# Shaping a nanobody against mini-ribonuclease 3

An arginine flanked by glutamates stands out on one helix of mini-ribonuclease 3, an RNA-cleaving enzyme from Bacillota. It belongs to the mostly helical site targeted here with a 117-residue nanobody. All structures and outcomes below were computed, and none came from a laboratory assay.

Target sequence: MKVQQINATTLAYLGDSVYEVYIREHLINSGNYKVDKLHKAATKYVSAKAQSMIITKLRASEFLTDEEEGAYKRGRNRHTNTLPKNTSPMTYKEATGFEALIGYLYMVGQNDRLAEIINKAIEIVG

Starting nanobody: QVQLQESGGGLVQAGGSLRLSCKASGITLSTYLVTWYRQAPGKERELVALIAPPDLTLTVDSVKGRFTISRDNVQNTVYLEMNNLKPEDTAVYYCNADDRRLGLDYWGQGTQVTVSS

Co-folded model of the target and the binder:
Amino acid sequence: MKVQQINATTLAYLGDSVYEVYIREHLINSGNYKVDKLHKAATKYVSAKAQSMIITKLRASEFLTDEEEGAYKRGRNRHTNTLPKNTSPMTYKEATGFEALIGYLYMVGQNDRLAEIINKAIEIVG
Amino acid sequence: QVQLQESGGGLVQAGGSLRLSCKASGITLSTYLVTWYRQAPGKERELVALIAPPDLTLTVDSVKGRFTISRDNVQNTVYLEMNNLKPEDTAVYYCNADDRRLGLDYWGQGTQVTVSS
């Protein structure tokens, strides 16, 4: 299946999982986190609020290529019938766009770029 | 009422193999982040392997190449295949299912694995 035929909802779903796995690996390799608290530590990076902040800063610094910007926008602009109560519509859309970007890079096999984007995300969160 | 039930533990000689199972009721594991942890006597609980939807996996370096995590969605079960077992793998093994967005997780009661030399 060509990646251009995969809708943005599917890419965001995949990106959610890919990003979570990368962040958990980062936390484990960092050495200072108790395993029982790994879930709580991961939330700092993977929450919708964190993802919205990350993608906003990546775009403001012009870190994304035109192709990547397109993948983000398709995810941000996808239609949804349900919004989380505790998250603004814009924050949710931004986070979904970020996840679609991650899913896109994973599906096209750009593993070095994927790692670069995620490492930058980690730097942004601090 | 959510239950995770581990099974497949036991006593095995070094070099042997076991397959651990984590069977769920009350939730559908295919949508959860499922992690195997282990805890040896007097040590902190440590992550061994995890599987995220759809089938993304992470295995820690100390067991990489020897342990494999997998999921059977029909059986609503996550497995840990353990090969070439060593005495240092002796521990209680726990299954954890994590609802990544709500901060809720569920734990099994654990299954003992004992590897004799």

Residues are numbered sequentially along each chain, without an antibody numbering scheme. In the starting model, the nanobody's CDR2 lay along the target's Leu14, Val18 and Tyr106, while CDR3 formed salt bridges with Asp16 and Arg24. Each variant was built on the current lead, the best design up to that point, and compared with it.

## Variant 1: T28S and L58D

T28S in CDR1 and L58D in CDR2 were predicted to be very harmful. The nanobody's Thr28 had made no lasting contact, whereas Leu58 had rested against the target's Glu25. An aspartate there might repel the glutamate, but the variant had no reliable pose in which to check this.

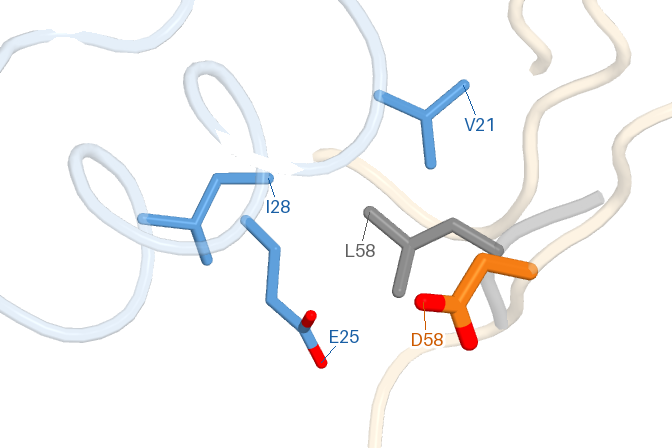
L58D laid onto the earlier pose near Val21, Glu25 and Ile28, with the old side chain gray, the new one orange and target residues blue. Throughout, dashed lines are the polar contacts of just the one model drawn; the text goes by what most predictions agree on, which may be fewer bonds.

## Variant 2: L56F and R101L

L56F in CDR2 and R101L in CDR3 were predicted to weaken binding sharply. Leu56 had nestled against the target's Ser17, Val18 and Tyr106, where a rigid aromatic ring may fit poorly. Arg101 had no consistent partner in this lead. No dependable complex emerged, and the starting design stayed in place.

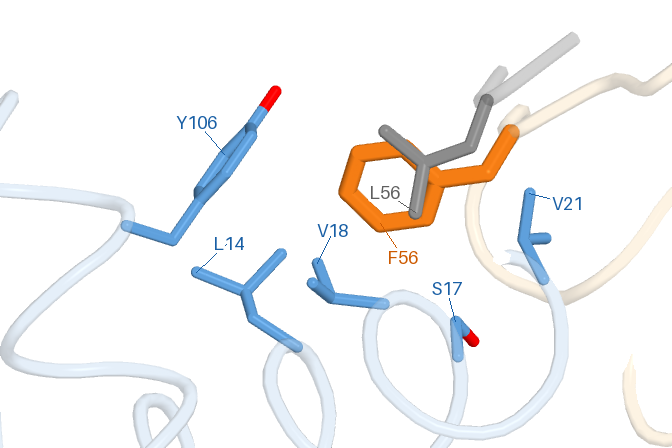
L56F beside the target's Ser17, Val18, Val21 and Tyr106.

## Variant 3: Y32F and D99R

Y32F in CDR1 and D99R in CDR3 were predicted to stabilize the complex, and both were carried forward. Position 32 had no steady contact before or after. Asp99 had also lacked a partner, and the arginine only grazed the target's Tyr13.

Elsewhere, the nanobody's Pro54 gained packing on Tyr106 and Leu56 on Val21, while contacts with Ser17 disappeared. Exchanging a negative charge for a positive one near the target's Asp16 plausibly helped, though neither change was tested alone.

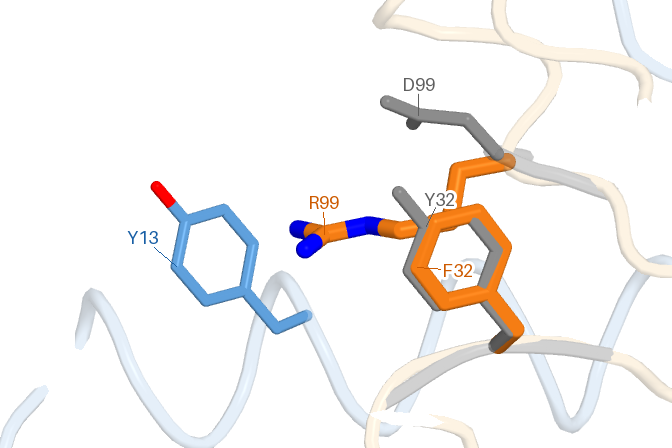
D99R and Y32F, with the old binder laid onto the new pose and the target's Tyr13 drawn.

## Variant 4: L56I and L58R

The predicted effect of L56I and L58R, both in CDR2, was strongly negative. The leucines had covered the target's Val18, Val21 and Glu25, and without them the nanobody found no convincing placement. Isoleucine branches closer to the backbone, and arginine brings charge near the target's Arg24, so either could have disturbed the fit.

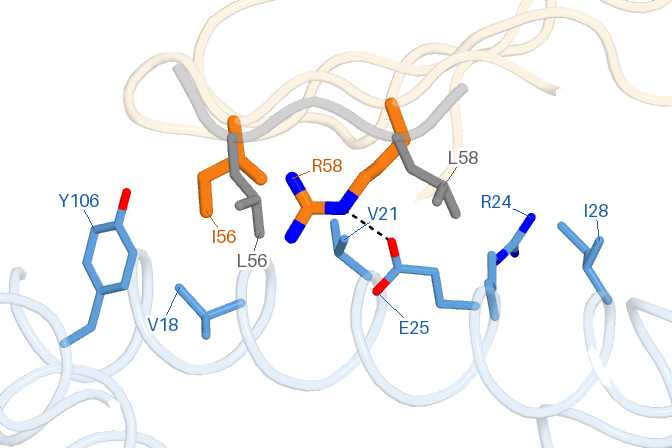
L56I and L58R near the target's Val18, Val21, Arg24 and Glu25.

## Variant 5: R100K and R101H

In CDR3, R100K and R101H were predicted to destabilize the complex considerably. Lys100 kept the arginine's salt bridge to the target's Glu20 and its packing on His39, but no longer reached Thr43 or Val46. His101 hydrogen-bonded to Asp16, giving up Arg101's salt bridge to the target's Glu99. The nanobody's Asp98 also lost its bridge to Arg24. The shorter side chains apparently could not sustain the same polar network.

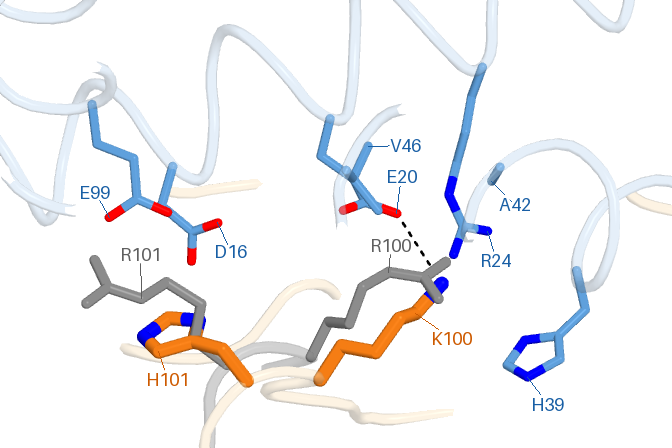
R100K and R101H among the target's Asp16, Glu20, His39 and Glu99.

## Variant 6: L33H and R101E

Combining L33H in CDR1 with R101E was predicted to be highly harmful. Leu33 had packed on the target's Glu20, and Arg101 had paired with Glu99 despite lying near Arg78. The charge reversal could turn that pairing into repulsion, and histidine is a more polar packing partner than leucine. With no credible pose, both explanations remained inferences.

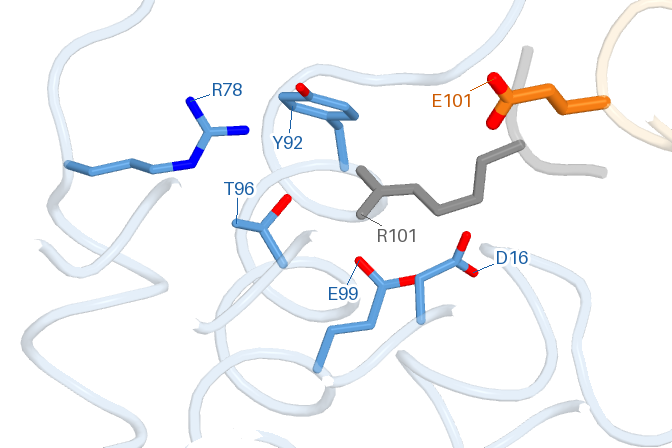
R101E near the target's Asp16, Arg78 and Glu99.

## Variant 7: R99K and R101G

R99K and R101G were predicted to weaken binding greatly, and the complex could not be modelled with confidence. The nanobody's Arg99 had only brushed the target's Tyr13, and lysine preserved its charge. Glycine removed the side chain that had bridged to the target's Glu99 and may also have loosened CDR3.

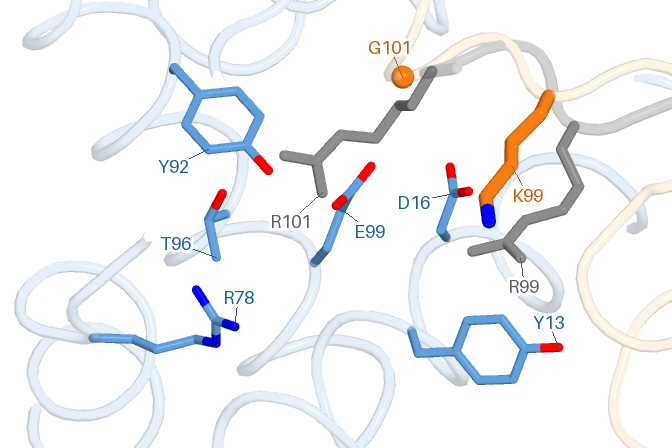
R101G and R99K near the target's Tyr13, Asp16 and Glu99.

## Variant 8: T28S and L33I

T28S and L33I, both in CDR1, were predicted to be helpful, and this variant became the current lead. Ser28, like the threonine, had no regular partner. Ile33 packed on the target's Glu20 and Arg24, where leucine had reached only Glu20. The nanobody's Pro53 regained a backbone hydrogen bond to Ser17, although Arg100 lost its packing on Val46.

Isoleucine's shape may suit the carbon stems of those charged target residues. The result also suggested that L58D had been the problem in variant 1, though the background differed.

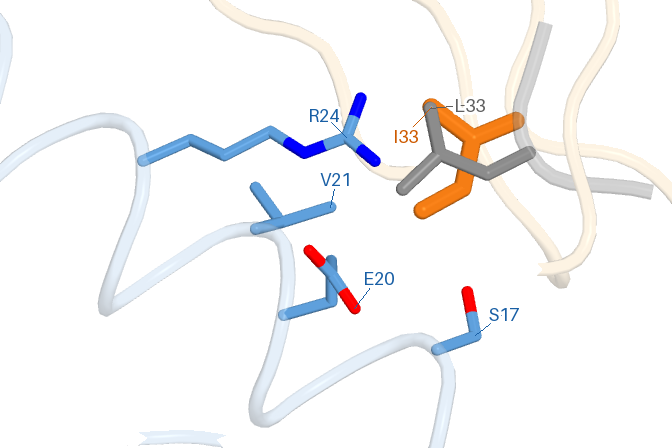
L33I beside the target's Ser17, Glu20, Val21 and Arg24.

## Variant 9: T57I

T57I, a lone change in CDR2, was predicted to strengthen binding and was kept. Neither threonine nor isoleucine touched the target consistently, but the nanobody's Arg99 gained a hydrogen bond to the backbone of the target's Tyr13. The benefit belonged to T57I, yet local contacts did not explain it. An indirect effect on loop positioning is one possibility.

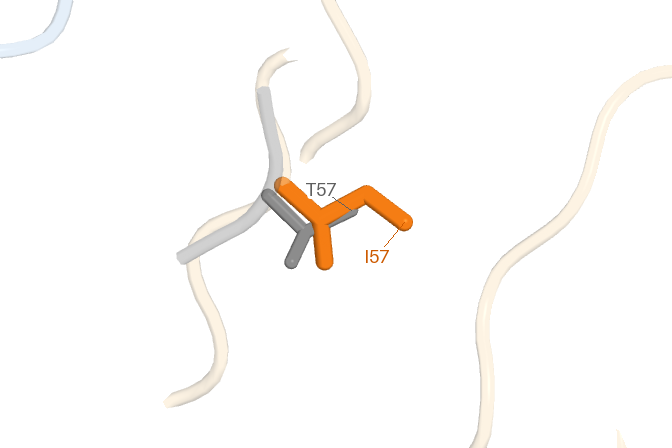
T57I, with no target residue close enough to be drawn.

## Variant 10: P53N and R99Q

For P53N in CDR2 with R99Q, the predicted effect was heavily negative. Pro53 had packed on the target's Ser17 and formed a backbone hydrogen bond with it, whereas asparagine merely skimmed Leu14.

In the current lead, Arg99 lay against Tyr13, hydrogen-bonded to its side chain and backbone, and formed a salt bridge with Asp16. The shorter, neutral glutamine kept none of this. Losing proline's rigidity may have added to the cost.

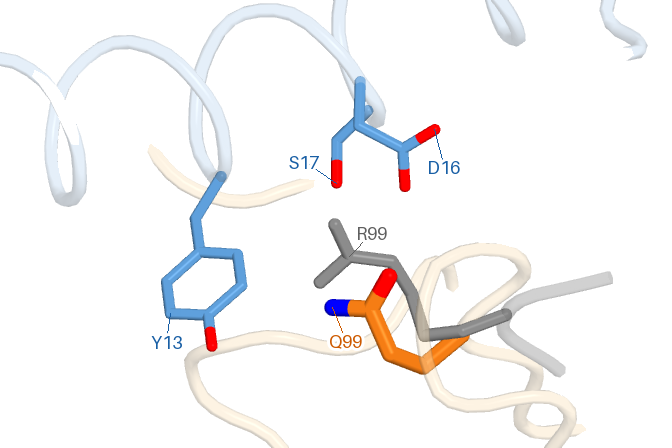
R99Q near the target's Tyr13, Asp16 and Ser17.

## Variant 11: D98L and L102Y

D98L and L102Y in CDR3 were predicted to destabilize the complex. Leucine gave up Asp98's salt bridge to the target's Arg24 for glancing contact with Glu20 and Arg24, while position 102 remained unengaged. The nanobody's Tyr37 switched its hydrogen bond from His39 to Arg24, and Ile33 slipped off Arg24. New packing elsewhere seemingly could not make up for these losses.

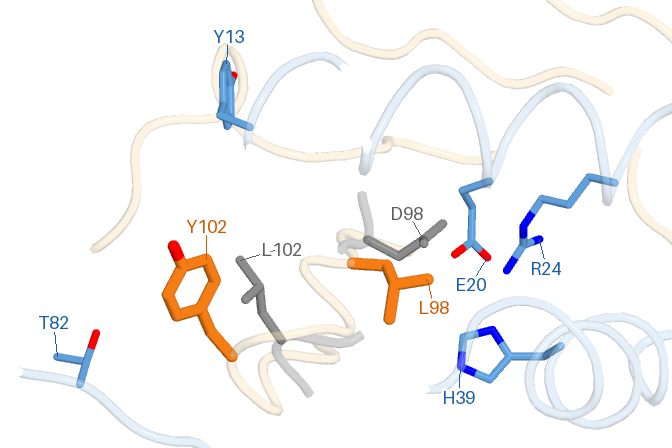
D98L and L102Y with the target's Tyr13, Glu20, Arg24 and His39.

## Variant 12: T35S and R99I

T35S in CDR1 together with R99I was predicted to weaken binding substantially. Position 35 stayed at the fringe of the target's Arg24. Isoleucine, with no charge or side-chain hydrogen-bond donor, lost all of Arg99's contacts with Tyr13 and Asp16, making it the likelier cause. The nanobody's Thr31 also lost its backbone hydrogen bond to Tyr13.

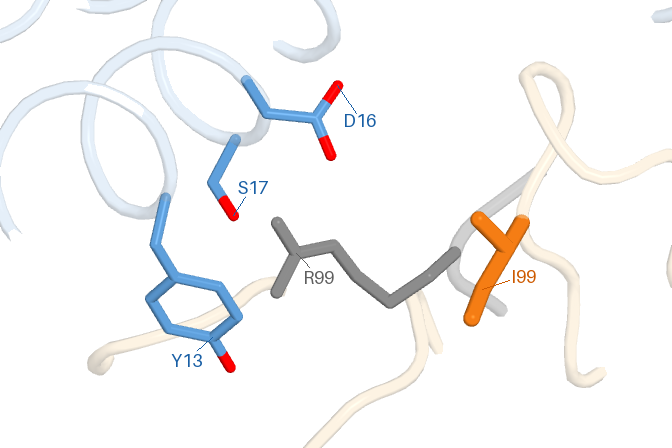
R99I near the target's Tyr13, Asp16 and Ser17.

## Variant 13: L50M and L58I

The CDR2 changes L50M and L58I were predicted to be markedly harmful. Met50 packed on the target's Arg24 instead of Val21, while Ile58 retained Glu25 and added Val21. Farther away, the nanobody's Arg99 lost its hydrogen bonds to Tyr13 and its salt bridge to Asp16. Even conservative hydrophobic swaps may therefore shift the nanobody enough to disrupt another loop.

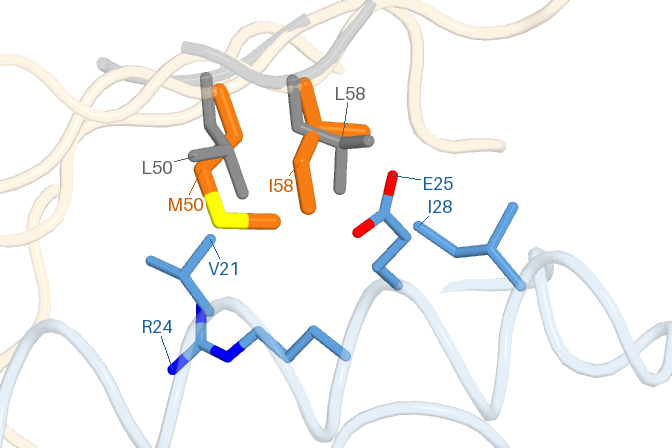
L58I and L50M beside the target's Val21, Arg24, Glu25 and Ile28.

## Variant 14: D98R and R101L

D98R with R101L was predicted to destabilize the complex severely, and no trustworthy pose was found. The changes removed the nanobody's salt-bridge partners for the target's Arg24 and Glu99. Arg98 would probably also have faced a like charge in Arg24.

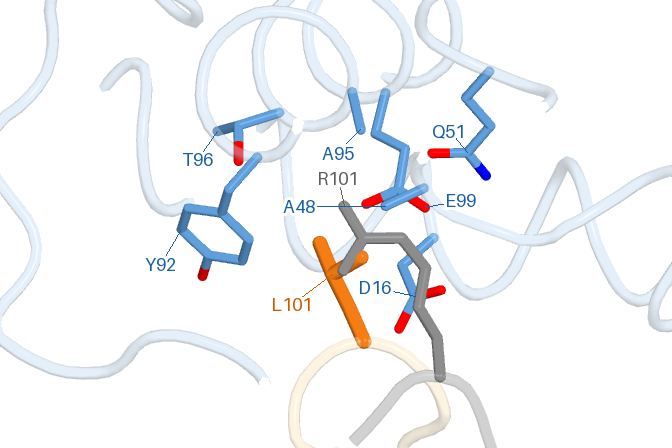
R101L near the target's Asp16, Ala95, Thr96 and Glu99.

## Variant 15: D55S and R100M

The predicted effect of D55S in CDR2 and R100M was negative. Ser55 lost the aspartate's faint contact with the target's Tyr106. Met100 still packed on His39 but lacked the arginine's hydrogen bond to it. The nanobody's Tyr37 lost its bond to His39 too, and Thr31 and Arg99 lost backbone hydrogen bonds involving Tyr13. Packing alone may be insufficient at position 100.

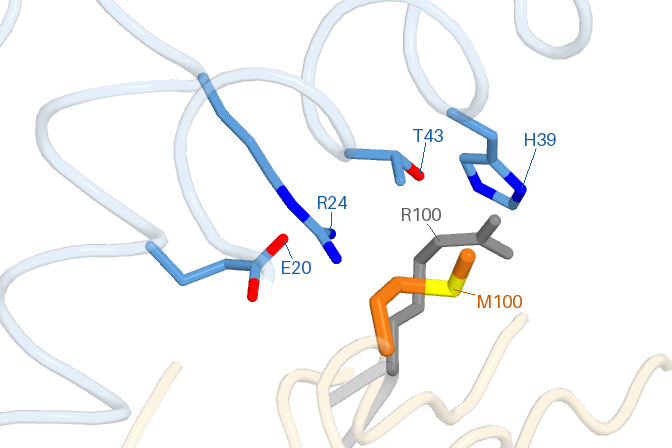
R100M beside the target's Glu20, Arg24, His39 and Thr43.

## Variant 16: I33V and D98E

I33V and D98E were predicted to weaken binding by a wide margin. The smaller valine hardly reached the target's Arg24 and lost Glu20. Glu98 preserved the salt bridge to Arg24, but its longer side chain brought negative charge near Glu20. The nanobody's Arg99 also lost its hydrogen bonds to Tyr13. Side-chain length thus seemed to matter even with the chemistry conserved.

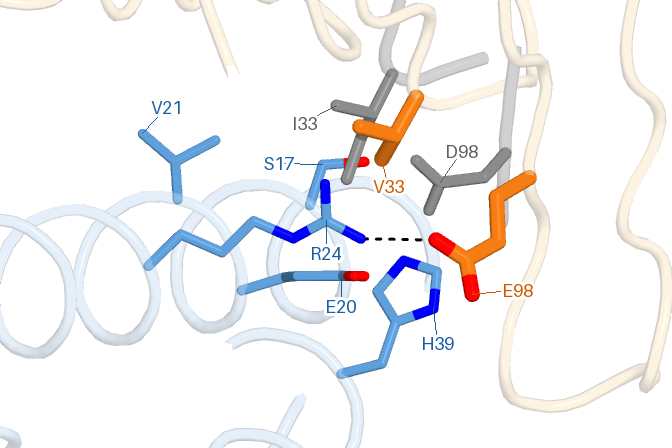
I33V and D98E near the target's Glu20, Val21, Arg24 and His39.

## What this target wants from a binder

The best design was variant 9, carrying T28S, Y32F, L33I, T57I and D99R. It had a confidently modelled interface and was predicted to bind far better than the start.

Final nanobody: QVQLQESGGGLVQAGGSLRLSCKASGISLSTFIVTWYRQAPGKERELVALIAPPDLILTVDSVKGRFTISRDNVQNTVYLEMNNLKPEDTAVYYCNADRRRLGLDYWGQGTQVTVSS

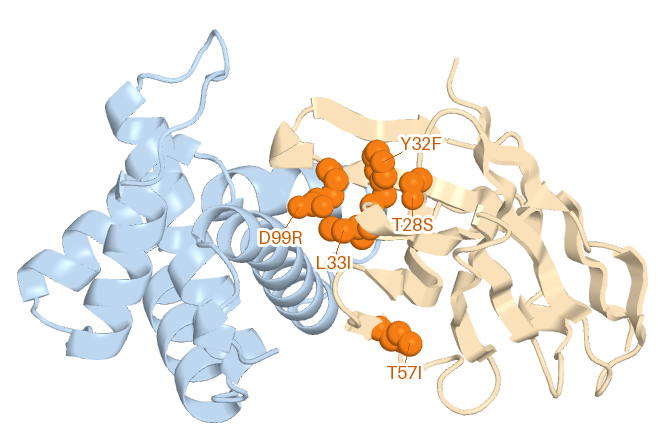
The final complex, with the target pale blue, the binder pale orange and side chains that differ from the start as orange spheres.

The predictions favor a CDR3 with a short acid followed by arginines. Asp98 paired with the target's Arg24, Arg99 with Tyr13 and Asp16, Arg100 with His39, and Arg101 with the target's Glu99.

They also favor closely fitted nonpolar side chains: Ile33 against the target's Glu20 and Arg24, Pro53 and Pro54 along Ser17, Leu14 and Tyr106, and Leu50, Leu56 and Leu58 across Val18, Val21 and Glu25. Isoleucine was preferred at position 57 despite making no steady contact. Framework residues, never varied here, completed the interface, with Tyr37, Glu44 through Leu47 and Trp107 gripping the region around the target's Tyr33, Lys34 and Val35.

The models argue against removing or reversing the CDR3 charges, lengthening Asp98, shrinking Ile33, or placing charge at position 58. Even similar replacements for the contacting CDR2 leucines fared poorly. Because these changes came in pairs, each individual preference remains an inference.